# Nanobody contacts on a Micrococcales winged helix-turn-helix domain

The site on this winged helix-turn-helix domain-containing protein from Micrococcales mixes two kinds of chemistry. Its helices carry arginines and glutamates close to leucines, alanine and valine. A binder has to cover nonpolar surface without stranding the neighboring charges away from water or a polar partner.

Target sequence: MPEDTTLHVGRCVLDPVARELTCDGEPVQLSPRELQLAHLLMSHADRVVTRREALEAVWGSAARENVLDVYIRYLRARLGADAIATARGIGYRFLG

Starting nanobody (VHH): EVQLVESGGGLVQPGGSLRLSCAASGFTFSDYYMSWVRQAPGKGLEWVSYIFSDGDSTNYADSVKGRFTISRDNSKNTLYLQMNSLRAEDTASYYCARGFFFYSDGSVWGQGTLVTVSS

Computed backbone of the complex, before any changes:
Amino acid sequence: MPEDTTLHVGRCVLDPVARELTCDGEPVQLSPRELQLAHLLMSHADRVVTRREALEAVWGSAARENVLDVYIRYLRARLGADAIATARGIGYRFLG
Amino acid sequence: EVQLVESGGGLVQPGGSLRLSCAASGFTFSDYYMSWVRQAPGKGLEWVSYIFSDGDSTNYADSVKGRFTISRDNSKNTLYLQMNSLRAEDTASYYCARGFFFYSDGSVWGQGTLVTVSS
Repeated sequence: MPEDTTLHVGRCVLDPVARELTCDGEPVQLSPRELQLAHLLMSHADRVVTRREALEAVWGSAARENVLDVYIRYLRARLGADAIATARGIGYRFLG
Repeated sequence: EVQLVESGGGLVQPGGSLRLSCAASGFTFSDYYMSWVRQAPGKGLEWVSYIFSDGDSTNYADSVKGRFTISRDNSKNTLYLQMNSLRAEDTASYYCARGFFFYSDGSVWGQGTLVTVSS
């Protein structure tokens, strides 16, 4: 049966309704901001999400630019260093 | 208090058009990226479109690209979704959201407006 609204990118599966992320079948505990960023990146995994896009989507246009880099580091700590690629000077792409 | 109020939904035949509005209050609307999301009956939430705070960049889900147009009027604190060439699969409650819609501790979305596309 086709199902569903879940996002499957690499090792990671996000259920946006349940707000649950698993990678390799294991639950990943994320803060609300980490989850929002992961959801944005996974929703657009076919391309680089620009820094402006991520900052505005998660924190608003007044956010300090370095906050995105901090949260990418948090996500990499949870998911693995290779889960998110940096496109230098542009943004980030979720690989799983 | 932050509020978002959606309107403009209704019953429409396939191929028809509707224009949704979202009136925002209680925050500096022009500082925020805004999005439309939808939930079909018995389904989860689906992102539809977003627009940057100054209205200069937009993006769309593949399922609506070419048929829906997001826009905003920052002087009126209002977000819009023009929906053309509507299909039965567009039937859903439509919600506007401040930012990306999963931000739970600051998540803001309205109570929704129902769009029903039926012949």

Residues are numbered sequentially along each chain, not by an antibody scheme. All structures and all shifts in binding described here are computed, and none has been checked by experiment. Each variant is built on, and compared with, the reference, meaning the best design so far. At first this is the starting nanobody, which has no reliably predicted placement on the target and so no dependable contacts.

## The CDR2 surface

Phe52→Tyr ranks worse than the reference. The replacement adds a hydroxyl to the tip of an aromatic ring in the binder's CDR2. Neither design docks convincingly, so no particular contact explains the cost.

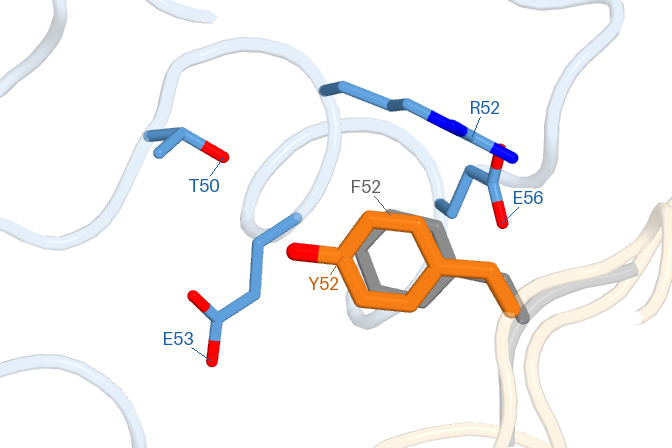
Phe52→Tyr with target Thr50, Arg52, Glu53 and Glu56; close-ups show the old side chain in gray, the new one in orange and target residues in blue. Only one of the repeated predictions is pictured each time, with dashes for its possible hydrogen bonds; the discussion ignores those that don't recur across predictions.

Asn59→Ser leaves the ranking about where it was. This CDR2 replacement trades an amide for a shorter hydroxyl side chain. The binder's placement remains uncertain, and the asparagine stays.

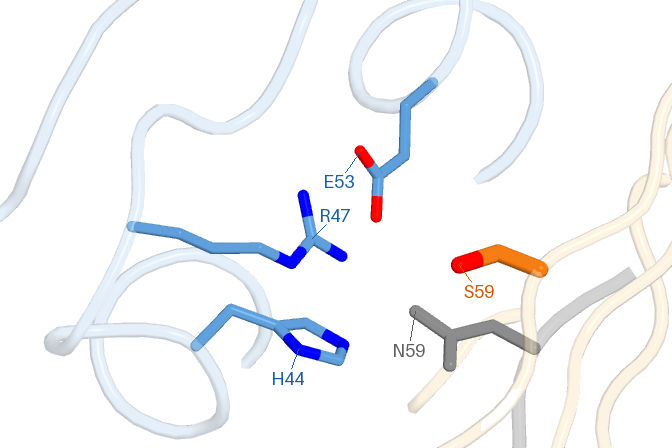
Asn59→Ser with target His44, Arg47 and Glu53.

## The CDR3 loop

With Tyr103→Glu, the design ranks worse. A large aromatic side chain in the binder's CDR3 gives way to a flexible, negatively charged one. Either the missing ring or the new charge could be responsible, as neither design has a trustworthy pose.

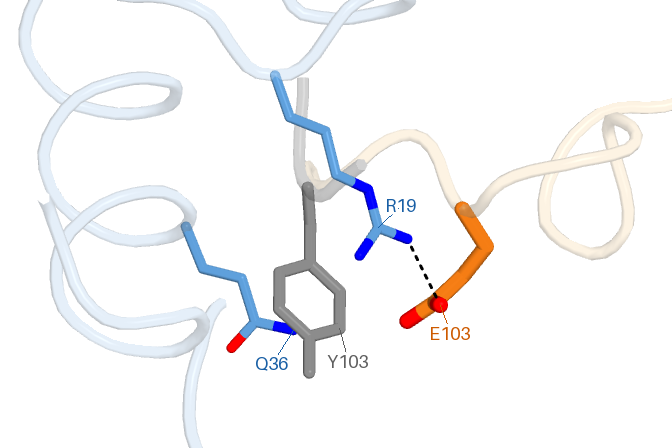
Tyr103→Glu with target Arg19 and Gln36, the old binder overlaid on the new pose.

Phe102→Pro ranks about level with the reference. Proline removes the ring and restricts the CDR3 backbone, but makes no lasting contact with the target. The replacement is not kept.

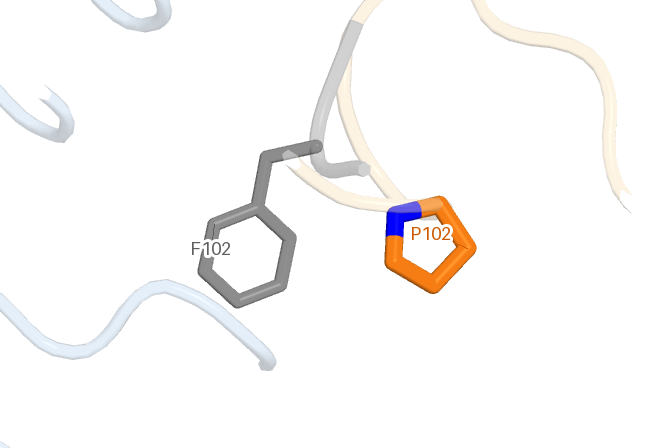
Phe102→Pro, the old binder overlaid on the new pose, with no target residue near enough to draw.

Phe100→Pro also makes little difference to the ranking. The old CDR3 phenylalanine cannot be placed with confidence, whereas the proline rests against target Leu40 and Ala57. That nonpolar pairing is chemically reasonable, but it brings no overall gain and is not adopted.

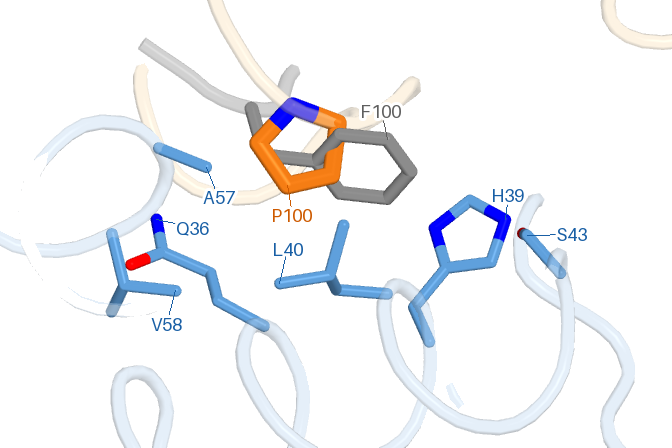
Phe100→Pro with target Gln36, His39, Leu40, Ser43, Ala57 and Val58.

For Tyr103→Phe, the ranking is essentially unchanged, and the pose is still unresolved. Taken with the glutamate variant, this suggests that the binder can spare the hydroxyl at position 103 more easily than it can exchange the ring for a charge. Tyrosine remains.

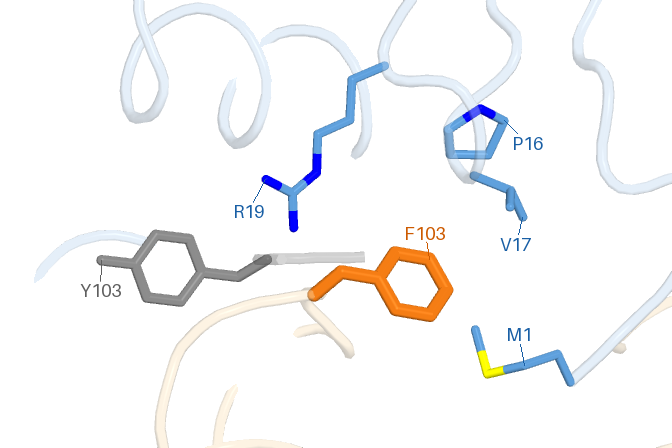
Tyr103→Phe with target Met1, Pro16, Val17 and Arg19, the old binder overlaid on the new pose.

## Side chains of CDR1 and CDR2

Phe52→His ranks worse. Histidine keeps a flat ring at this CDR2 position, though a smaller and more polar one. There is no reliable pose to interpret, but as with tyrosine, a ring alone appears insufficient to stand in for phenylalanine.

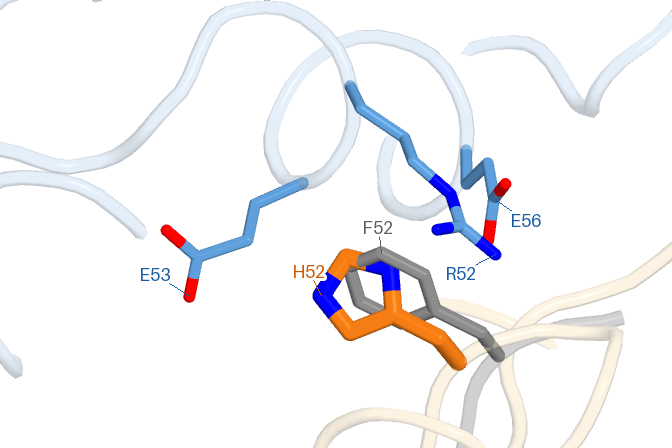
Phe52→His with target Arg52, Glu53 and Glu56.

Tyr33→Val gives a variant that ranks worse than the reference. In the binder's CDR1, a long aromatic side chain becomes a short one that branches next to the backbone. Lost reach is a possible cause, although neither design is placed well enough to show it.

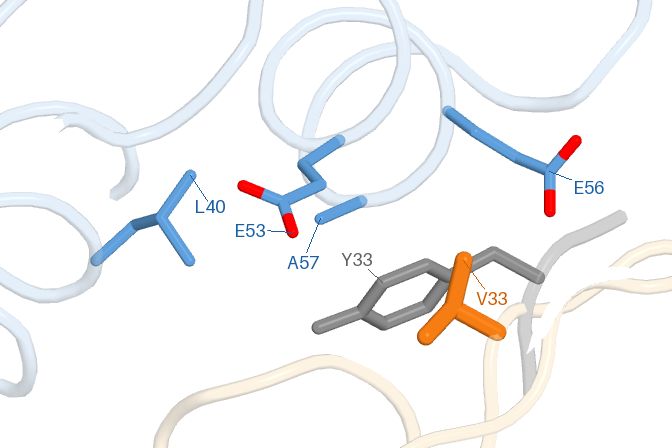
Tyr33→Val with target Leu40, Glu53, Glu56 and Ala57.

Phe52→Glu ranks worse as well, again without a dependable pose. It removes the binder's ring and introduces a negative charge. Every replacement at this position so far is more polar than phenylalanine, which hints at a preference for a plain hydrocarbon surface.

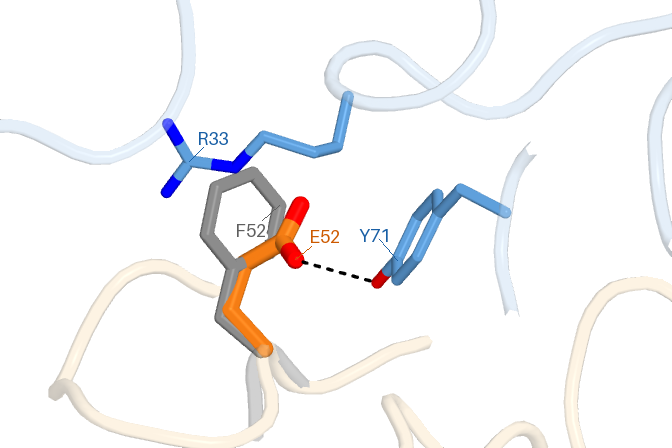
Phe52→Glu with target Arg33 and Tyr71, the old binder overlaid on the new pose.

The Tyr33→His variant ranks worse. Histidine is shorter than tyrosine and puts polar nitrogens within the ring. The binding geometry stays uncertain, so contacts offer no explanation, and the binder keeps its tyrosine.

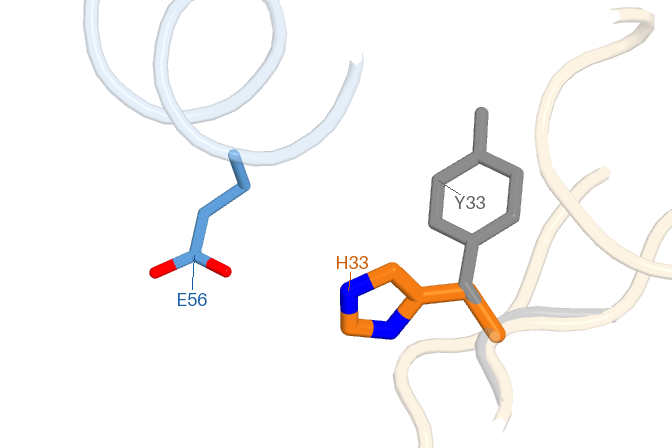
Tyr33→His with target Glu56, the old binder overlaid on the new pose.

Tyr50→Val ranks about the same as the reference. The small CDR2 valine only grazes target Glu53, a charged residue to which it can offer no hydrogen bond. The old tyrosine has no established contacts for comparison, and it is retained.

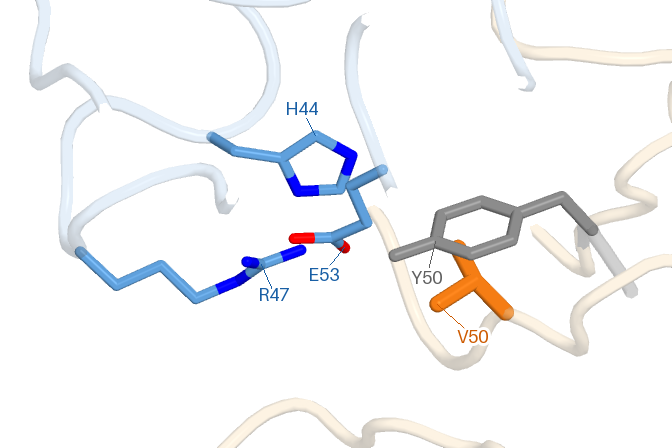
Tyr50→Val with target His44, Arg47 and Glu53.

Asp56→Glu has no appreciable effect on the ranking. It keeps the negative charge in the binder's CDR2 and extends it by one methylene, yet the longer side chain finds no consistent partner on the target. The starting nanobody is still the reference.

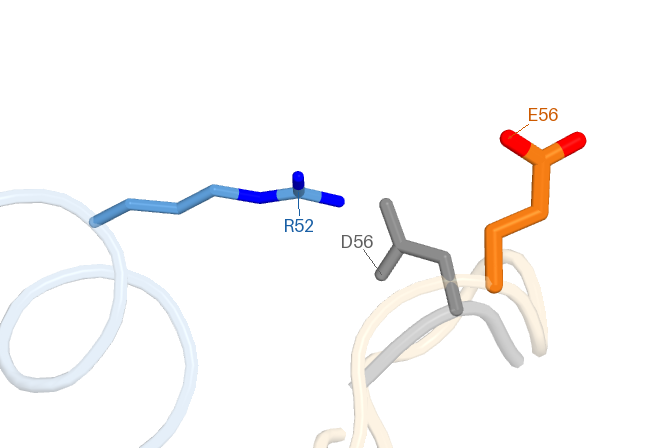
Asp56→Glu with target Arg52.

## The target's helical face

Gly99→Leu ranks better and becomes the reference. Glycine gives this CDR3 position no side chain, and the design carrying it has no settled pose. Leucine packs against target Leu40 and Ala57, plausibly anchoring the loop on a nonpolar patch, and it may also limit the loop's flexibility. Proline at binder position 100 reaches the same pair without a gain, so the shape of the side chain and its place in the loop probably matter too.

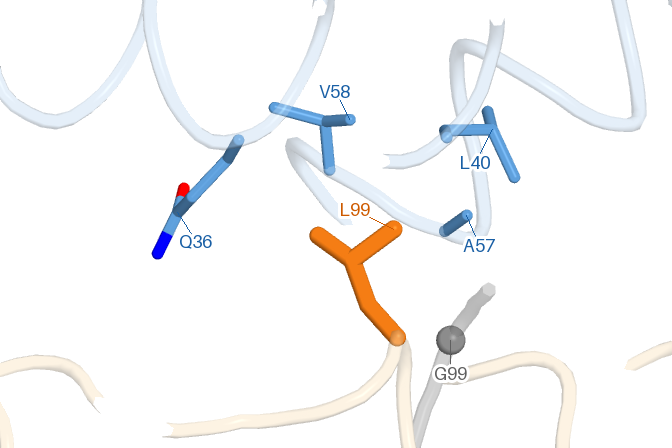
Gly99→Leu with target Gln36, Leu40, Ala57 and Val58, the old binder overlaid on the new pose.

Phe52→Trp ranks far worse than this new reference. With Leu99 present, the binder's Phe52 lies against target Arg52, Glu53 and Glu56, where its ring can cover the hydrocarbon stems of those charged side chains. With tryptophan, the binder can no longer be placed confidently. The larger ring may not fit. Together with the tyrosine, histidine and glutamate results, this suggests a site that suits both the size and the nonpolar character of phenylalanine.

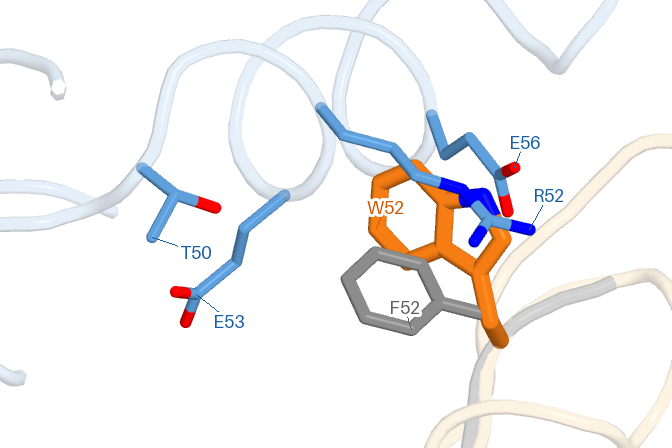
Phe52→Trp with target Thr50, Arg52, Glu53 and Glu56, the variant overlaid on the earlier design's pose.

Tyr33→Leu ranks better, and the reference now carries both Leu33 and Leu99. The binder's tyrosine packs against target Glu53 and Ala57. Leucine keeps the Glu53 contact, exchanges Ala57 for Glu56, and forms a main-chain hydrogen bond with the backbone of Glu56.

A leucine side chain cannot make that bond itself, so the likely explanation is that its shape lets CDR1 settle against the helix. Valine may be too short and histidine too polar to do the same. Both were tried before Leu99 was present, however, so the comparison is indirect.

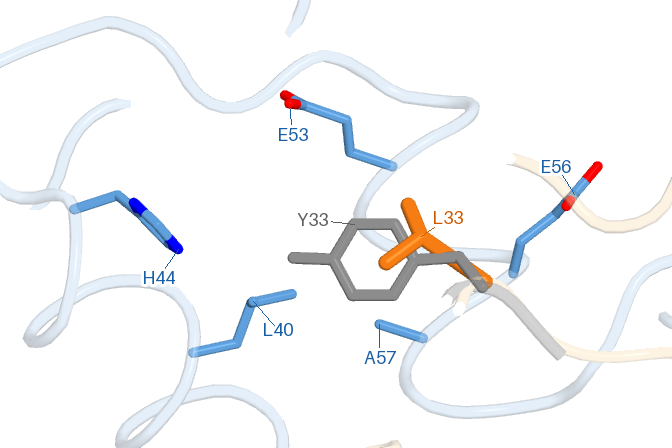
Tyr33→Leu with target Leu40, His44, Glu53, Glu56 and Ala57.

## The flanks of the helical face

Phe101→Val ranks better and is carried into the reference. The old CDR3 phenylalanine leans on target His39, while valine has no persistent target contact. Other packing also disappears: binder Leu99 leaves target Gln36, and binder Tyr103 leaves target Arg19 and Leu35. These losses do not explain the gain. A smaller side chain may let the loop adopt a more comfortable shape, but that is conjecture.

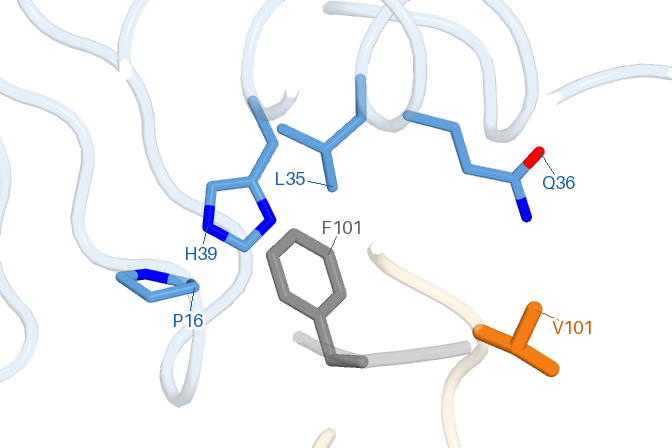
Phe101→Val with target Pro16, Leu35, Gln36 and His39.

Asn59→Ser, made on this reference, ranks worse and is dropped. The binder's asparagine just brushes target Glu53, and the shorter serine has no regular contact. So light a touch is only a tentative explanation. The same replacement is neutral in the starting nanobody, which suggests that a peripheral residue may matter only once the binder has a defined position.

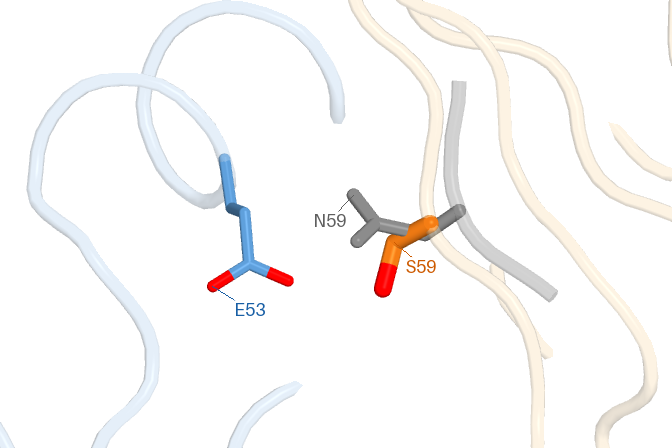
Asn59→Ser with target Glu53.

## The complex as a whole

The best design overall is Tyr33→Leu/Gly99→Leu/Phe101→Val. It ranks far better than the starting nanobody, and its interface is predicted with moderate confidence.

Final sequence: EVQLVESGGGLVQPGGSLRLSCAASGFTFSDYLMSWVRQAPGKGLEWVSYIFSDGDSTNYADSVKGRFTISRDNSKNTLYLQMNSLRAEDTASYYCARLFVFYSDGSVWGQGTLVTVSS

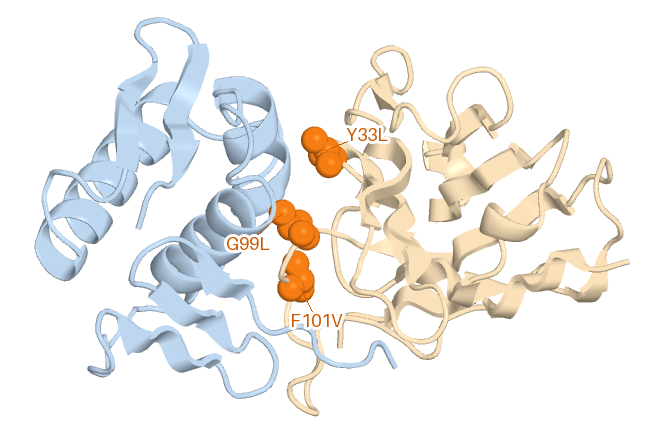
The whole final complex, with the target in pale blue, the binder in pale orange and the side chains that differ from the start as orange spheres.

## What the target asks of a binder

The predictions favor medium-sized nonpolar side chains against the target's helices. Binder Leu99 covers target Leu40 and Ala57, while binder Leu33 packs on target Glu53 and Glu56 and bonds to the Glu56 backbone. Binder Phe52 lies across target Arg52, Glu53 and Glu56, and ranks above every alternative tried. Despite its charges, this stretch appears to want well-fitted hydrocarbon surface.

Polar partners sit alongside that packing. Binder Ser53 hydrogen-bonds to target Glu56, and binder Asp54 forms a salt bridge with target Arg52. In CDR1, Asp31 makes a backbone hydrogen bond with target Ser61, and Tyr32 rests on target Trp59 and Gly60. These positions were never varied, so their importance is inferred from the model alone.

In CDR3, the predictions favor valine over phenylalanine at position 101, between two rings that engage the target. Binder Phe100 meets target Pro16, Leu35, Gln36 and His39, and binder Phe102 meets target Pro16 and Arg19. Proline is neutral at either position in the starting nanobody, so neither ring is shown to be essential. Binder Arg98 sits near target Arg33, a potentially repulsive pairing that remains untested.

The framework contributes too. Binder Gln39, Leu45, Tyr95 and Trp109 gather around the target's N-terminal Met1, Pro2, Glu3 and Thr5, and binder Trp47 packs on target His44. Chain ends are often mobile, so the N-terminal contacts deserve caution.

The predictions argue against a bulkier or more polar residue at binder position 52 and, on evidence from the starting nanobody only, against valine or histidine at 33 and glutamate at 103. They favor keeping Asn59 once the binder is seated, and preserving the close nonpolar fit of Leu33, Phe52 and Leu99.